Designing a minibinder against a thioredoxin family protein

The target is a thioredoxin family protein from Gemmatimonadota.

Target sequence: MKPCRSARTSPSSPSAAWRSGSCSARNPGGPCVGYVTTMGDLDFRALWDRALTYEEFVKQSREHCSLWTGVYRLARIPPWALEQACEQGRTFRLLVLAEDWCGDASNTIPYVAKLGAQGHCLEMRVLRRDENPEVMDRYVSGSARAIPIVILLDDAWREVGHWGSRPAELQAWVLEARKTTPKEELYPQIRRWYAKDKGESTLREILALLPRETSTVAATTDDSQ

Starting binder sequence: MTLDELEQIMLDELMEQFKEFFYERIEGEPDSEKVANAFMDEAEKAIRYMQSETGSDEIKDMLESLLFELNMEVWAFVFKYKKKMRELENQ

Modelled complex:
Amino acid sequence: MKPCRSARTSPSSPSAAWRSGSCSARNPGGPCVGYVTTMGDLDFRALWDRALTYEEFVKQSREHCSLWTGVYRLARIPPWALEQACEQGRTFRLLVLAEDWCGDASNTIPYVAKLGAQGHCLEMRVLRRDENPEVMDRYVSGSARAIPIVILLDDAWREVGHWGSRPAELQAWVLEARKTTPKEELYPQIRRWYAKDKGESTLREILALLPRETSTVAATTDDSQ
Amino acid sequence: MTLDELEQIMLDELMEQFKEFFYERIEGEPDSEKVANAFMDEAEKAIRYMQSETGSDEIKDMLESLLFELNMEVWAFVFKYKKKMRELENQ
């Protein structure tokens, strides 16, 4: 991956405040044009065709490119994850909804991208949440528009499963801790959790979305009767 | 002392070293990301060297966590610095 371009002047960016561990942007709850035009079946093939590669997504980030590049470079992919991703002998597509300013995204998505780069059994592309409200509307978690969301697509361009926005263990901890602790005090603890987890929970949970053996296994089973 | 306590002490020391390095260089190199990347390159080399010198898997694992945390903390500092500098320019 090429290094980020060093820039003395950043364009004014709406993401002036970086926060790890929280990726829900608070928006006024005004219903908008997106609901009228985007509720219904998503065209995942069209979404995929216009989505960014991981490298394109990171390179376009003028404020966060170095952070994402650092996480990717530091990420180590355990052999079990590579074996599990490639177990079926075919390539799977992951469509990711993310933003570069999102701490949960920057702590998780680089691991998935690096797994795909090493094994070539996963192909990943990224859509920005703020440019794709129709996709985000399908994946609201509770009342939150939380990212990242990882969508597994089959060969017919249908969703098989999805994951997000955090590993289940971390999310359970955050929900409990928020009852008694201000959000600002949780961010360092969330970063420590990701650092100790080293992407293991992220990879395990996303790889659990992959389908098991298909009709070939069923045909073999019938023959044994 | 636990490994978690050691990790925190080392992180605090590395961030103190980073801030000294940063402010020493920023007037001569006002690209704050370039300054931070230079520090991270050297810190990673030092941490990887320490990993190569220990026989303890627990210490290697702690040093790996430390490097990841340092990356996140350094960039948190840089983003706050850039925000503050933009605010001063707008006054």

Every structure and binding outcome here is a computed prediction, not a measurement.

1. With Leu11→Phe in its first helix, does the binder hold the target more firmly? Prediction: No, about as firmly as before. Leucine only grazes the target's Arg192, and phenylalanine does the same, so the larger ring seems to find little extra surface to cover. Some packing appears elsewhere, between binder Met72 and target Asn107 and between binder Glu73 and target Arg191, but the starting design remains the baseline.

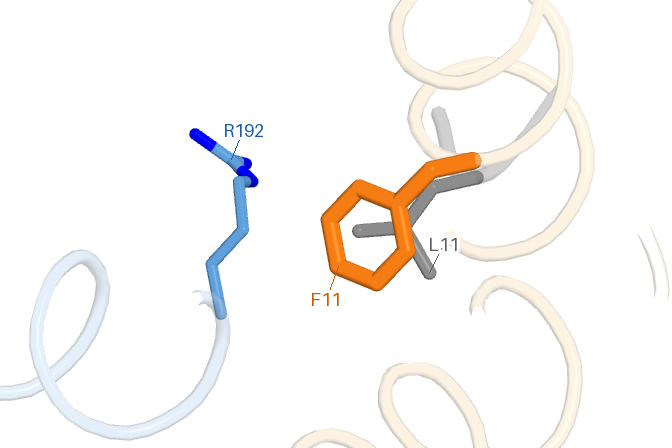
Leu11→Phe beside target Arg192, with the old side chain in gray, the new one in orange and the target in blue. Dashes in these pictures mark polar contacts in a single prediction; the discussion ignores those that don't recur across predictions.

2. What does Glu44→Lys, in the binder's second helix, do to the interaction? Prediction: It loosens the interaction greatly. Glutamate forms a salt bridge with the target's Arg73, whereas lysine loses that pairing and rests against target Leu74. Binder Ser65 also loses its hydrogen bond to the backbone of target Ala195. The likely problem is that a positive charge now sits where the target's arginine favors a negative one. The baseline stands.

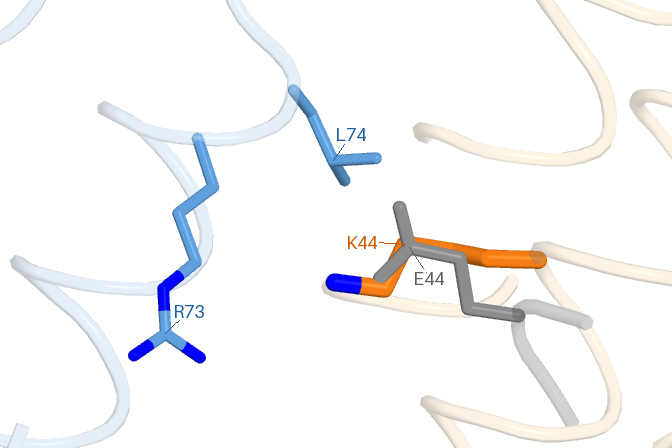
Glu44→Lys with target Arg73 and Leu74.

3. Is the binder improved by Glu69→Met in its third helix? Prediction: It appears not; little changes. Glutamate lies against the target's Arg192 and Ala195 and forms a salt bridge with the arginine. Methionine keeps the packing without the charge, which suggests that covering this patch can be enough. The replacement is not kept.

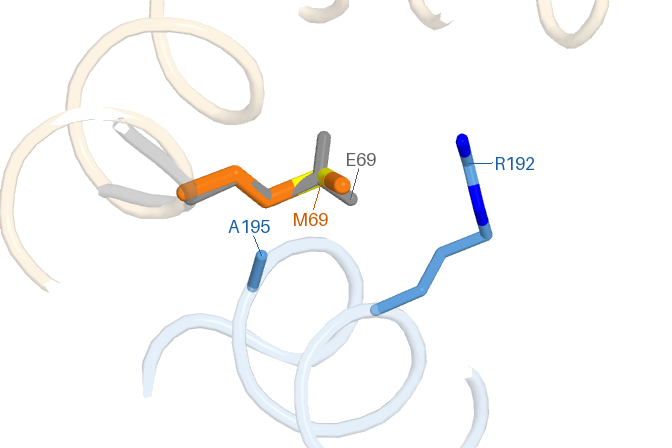
Glu69→Met with target Arg192 and Ala195.

4. Would Arg86→His, near the end of the third helix, give the binder a firmer grip? Prediction: No, the grip is about the same. Arginine makes a salt bridge with the target's Glu63, while the shorter, mostly uncharged histidine has no lasting contact with the target. That bridge seems to add little, as is common for charge pairs exposed to water. The baseline keeps Arg86.

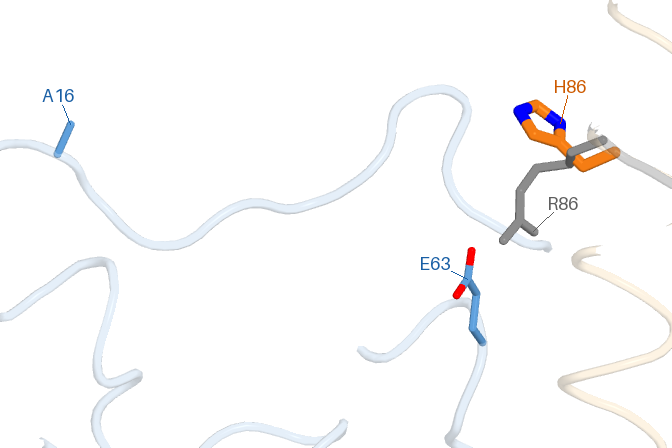
Arg86→His with target Ala16 and Glu63.

5. How does Met72→Ala, in the binder's third helix, affect the interaction? Prediction: It loosens the interaction. Methionine reaches the target's Trp18, Leu67 and Arg191, but alanine touches only Arg191, so its methyl group probably leaves useful space unfilled. The binder's first helix also changes partners: Asp4 and Glu7 lose their salt bridges to target Lys196, and Asp12 gains one to target Arg192. The variant is set aside.

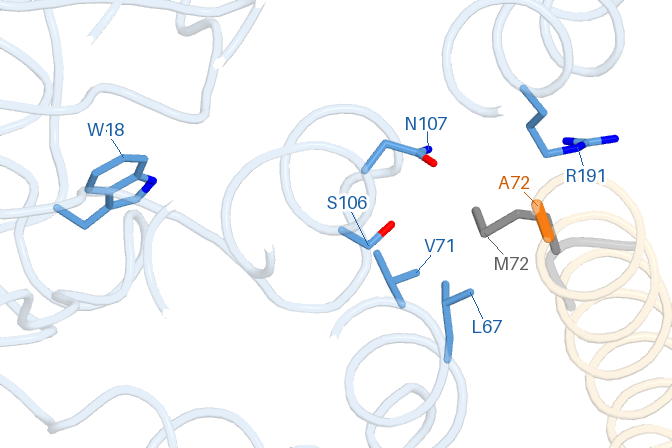
Met72→Ala among target Trp18, Leu67, Asn107 and Arg191.

6. Does Glu44→Arg, in the second helix, improve the binder? Prediction: It appears not; binding worsens sharply. The baseline pairs Glu44 with the target's Arg73, but this variant cannot be placed reliably on the target, so its contacts are unknown. Since lysine and arginine both fare badly, losing the salt bridge and facing a like charge is a plausible explanation, though these variants cannot separate the two effects. Glu44 stays.

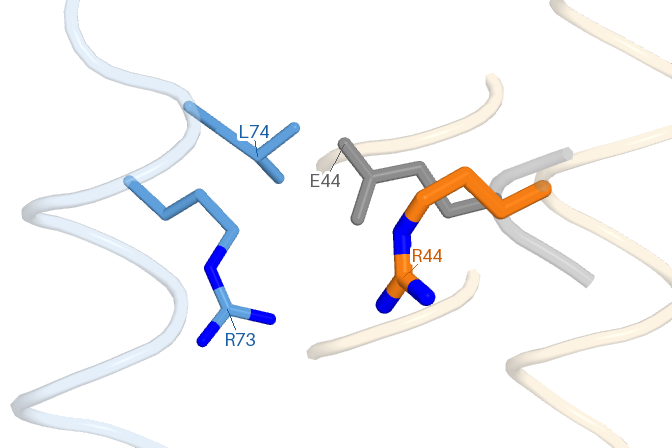
Glu44→Arg with target Arg73 and Leu74.

7. With Phe79→Tyr in its third helix, does the binder hold on more firmly? Prediction: Yes, more firmly. Phenylalanine touches the target's Trp18, Glu63, His64 and Leu67, while tyrosine settles against just Glu63 and His64. A ring with a polar group may suit these polar neighbors better, but the contacts alone do not explain the gain. This variant becomes the baseline.

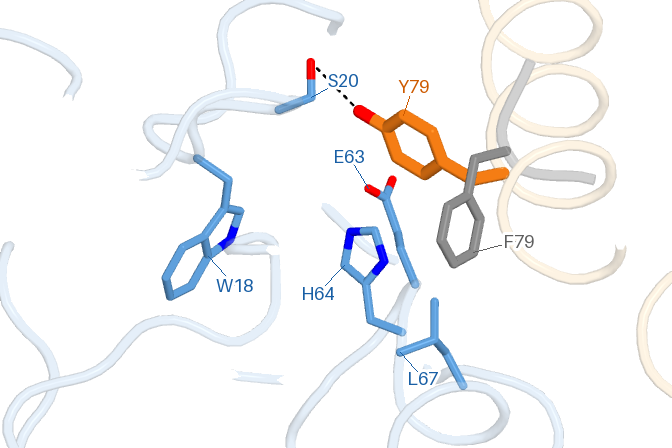
Phe79→Tyr among target Trp18, Glu63, His64 and Leu67.

8. What does Trp75→Met, in the binder's third helix, do to the interaction? Prediction: It weakens the interaction. Both side chains lie against the target's Ser66 and Leu67, but a broad, rigid indole probably covers this stretch of helix better than a thin, flexible chain. Binder Glu33 and Asn37 gain contacts with target Ser66, and the first helix loses some contacts while gaining another. The baseline retains Trp75.

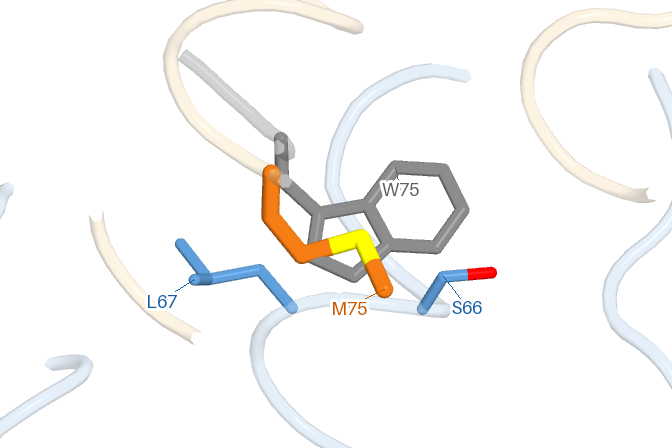
Trp75→Met with target Ser66 and Leu67.

9. Is the binder improved by Phe68→Trp in its third helix? Prediction: It appears not; binding is far worse. Phenylalanine nestles among the target's Leu74, Ala75, Tyr111 and Ala195. With tryptophan, no dependable arrangement of the complex emerges. The larger rigid ring may not fit this space, although there are no trustworthy contacts to confirm it. The replacement is dropped.

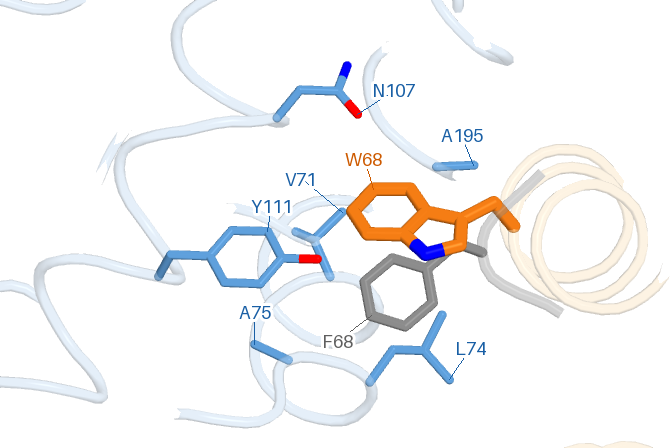
Phe68→Trp among target Leu74, Ala75, Tyr111 and Ala195.

10. Would the binder hold the target more firmly with Arg86→Ala? Prediction: No, about as firmly as before. Alanine gives up the salt bridge to target Glu63 and makes no stable contact of its own, again suggesting that this end of the third helix contributes little. Among other shifts, binder Tyr79 gains hydrogen bonds to the backbone of target Glu63 and Leu67. The baseline is unchanged.

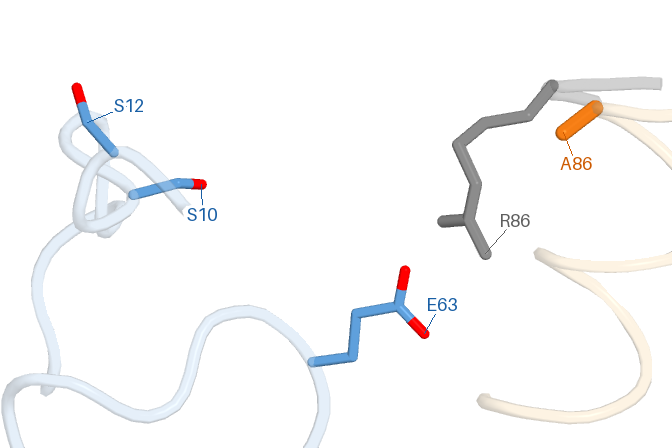
Arg86→Ala with target Ser10, Ser12 and Glu63.

11. What effect does Met72→Gln in the binder have on the interaction? Prediction: Nothing notable; the interaction holds. In this baseline, methionine touches the target's Leu67 and Arg191. Glutamine stays against Arg191 and trades the Leu67 contact for a hydrogen bond to target Asn107. Set beside the alanine result, this suggests that the site needs some bulk but tolerates polarity. The replacement is not carried forward.

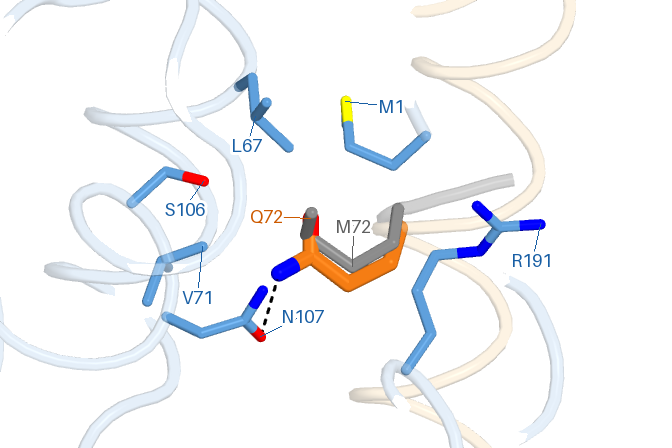
Met72→Gln among target Leu67, Asn107 and Arg191.

12. Does Leu67→Val, in the binder's third helix, make a better design? Prediction: It appears not; binding is much the same. Leucine and valine both lean on the target's Leu74, so the smaller hydrophobic side chain seems sufficient. The first helix's salt bridges rearrange, as in several earlier variants, with no evident net effect. The baseline keeps its leucine.

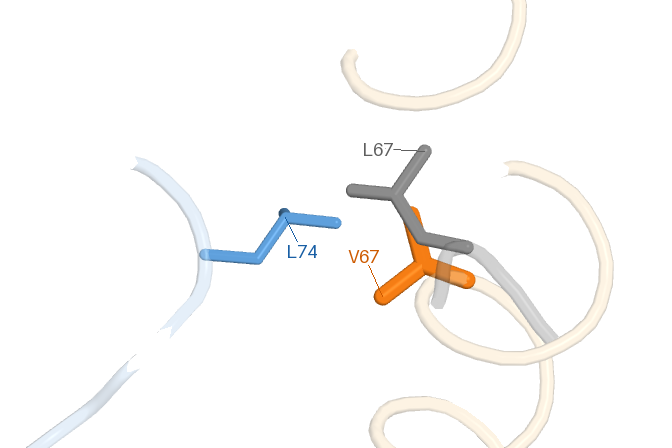
Binder Leu67→Val beside target Leu74.

13. With Met72→Leu, does the binder grip the target more firmly? Prediction: Yes, more firmly. Where methionine meets the target's Leu67 and Arg191, leucine fits against Asn107 and Arg191. Binder Glu73 and Ala76 also gain packing on target Arg191, and binder Phe68 on target Lys198, although binder Asp61 and Ser65 lose hydrogen bonds involving backbone atoms. Branched, less flexible leucine may fill the site more snugly than methionine or glutamine while supplying the bulk alanine lacks. Leu72 joins Tyr79 in the baseline.

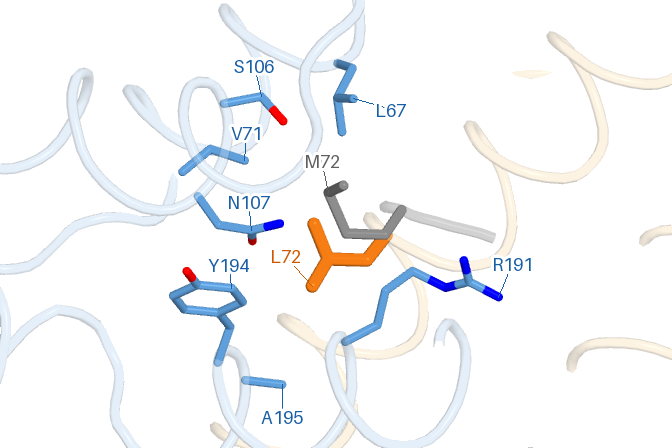
Met72→Leu among target Leu67, Asn107, Arg191 and Tyr194.

14. What does Asn37→Asp, in the binder's second helix, do to the interaction? Prediction: Nothing of note; the interaction holds. Asparagine only brushes the target's Ser66, as does the similarly shaped aspartate. The added negative charge apparently finds no partner at so marginal a contact. The baseline stays as it is.

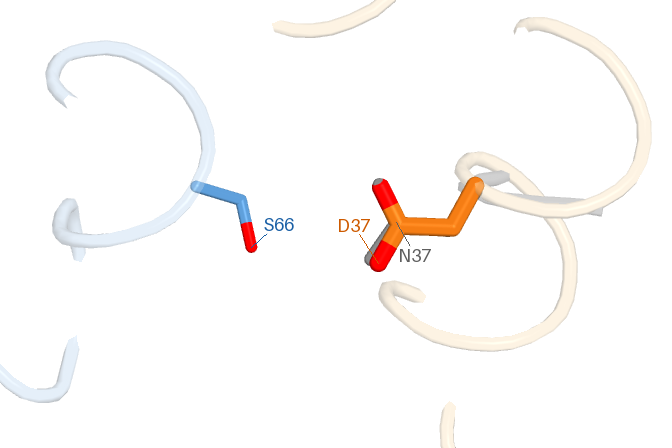
Asn37→Asp beside target Ser66.

15. Is the binder improved by Arg86→Leu? Prediction: It appears not; there is little difference. The salt bridge to target Glu63 disappears, and leucine finds no consistent contact in its place. Histidine, alanine and leucine all roughly match arginine, so this position seems largely indifferent to side-chain chemistry. Arg86 remains in the baseline.

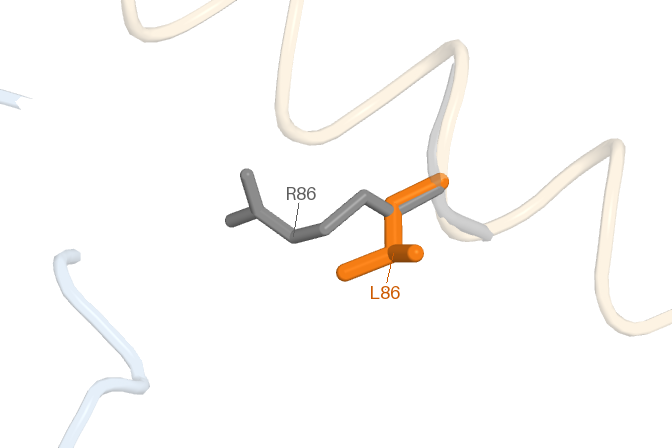
Arg86→Leu, with the old binder laid onto the new pose and no target residue near enough to draw.

16. Would Phe68→Arg give the binder a firmer hold? Prediction: Yes, a firmer one. Arginine keeps phenylalanine's packing against the target's Leu74, Ala195 and Lys198, gives up Ala75 and Tyr111, and adds a hydrogen bond to the backbone of Leu74. Binder Tyr79 also gains contact with target Leu67. Unlike rigid tryptophan, arginine can plausibly bend along the surface and offer a polar tip, which seems to outweigh the like charge of nearby target Arg76. Arg68 is carried forward.

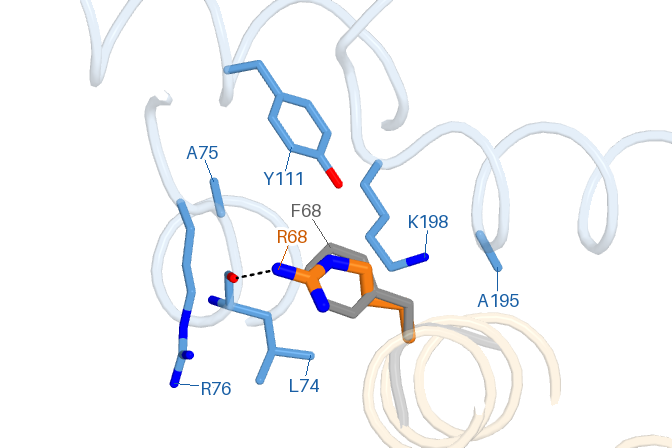
Phe68→Arg among target Leu74, Ala75, Arg76, Tyr111, Ala195 and Lys198.

17. How does Tyr79→Trp in the binder affect the interaction? Prediction: Very little; the interaction holds. Tyrosine here rests against the target's Glu63, His64 and Leu67 and hydrogen-bonds to the backbone of Glu63 and Leu67. Tryptophan keeps only the packing on Glu63 and His64. Those hydrogen bonds therefore seem dispensable, or else the larger ring makes up for them. The baseline keeps Tyr79.

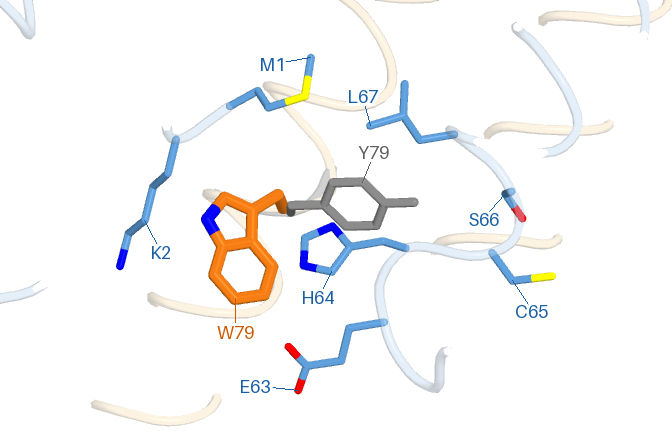
Tyr79→Trp with target Glu63, His64 and Leu67.

The best design overall carries Phe68→Arg/Met72→Leu/Phe79→Tyr. It is predicted to bind far better than the starting design, and its interface is modelled with confidence.

Final binder sequence: MTLDELEQIMLDELMEQFKEFFYERIEGEPDSEKVANAFMDEAEKAIRYMQSETGSDEIKDMLESLLRELNLEVWAFVYKYKKKMRELENQ

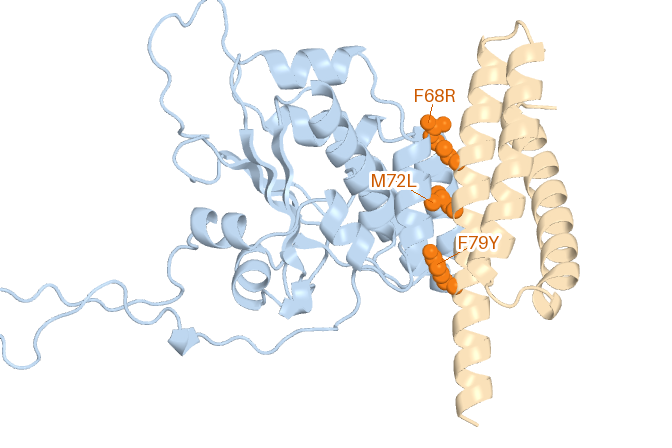
The whole final complex, with the target in pale blue, the binder in pale orange and the side chains that differ from the start as orange spheres.

Against this target, the predictions favor a binder whose third helix carries most of the interface. Position 68 does best with arginine, a long, flexible side chain that both packs and reaches the backbone of target Leu74. Position 72 favors leucine against target Asn107 and Arg191, with methionine and glutamine behind it. Position 75 prefers tryptophan to methionine on target Ser66 and Leu67. Position 79 favors an aromatic ring bearing a polar group, tyrosine or tryptophan, beside target Glu63 and His64.

The target's face is rich in positive charge, and the predictions strongly favor keeping the second helix's Glu44 opposite target Arg73. Other salt bridges appear to matter less: binder Glu69 and Arg86 can lose theirs at no clear predicted cost, while those of Asp61, Glu64 and Glu73 are not tested by replacement. The changes tried at binder positions 11, 37 and 67 make little computed difference.

The predictions argue against a positive charge at binder position 44, tryptophan at 68, a side chain as small as alanine at 72, and trading the broad ring at 75 for methionine.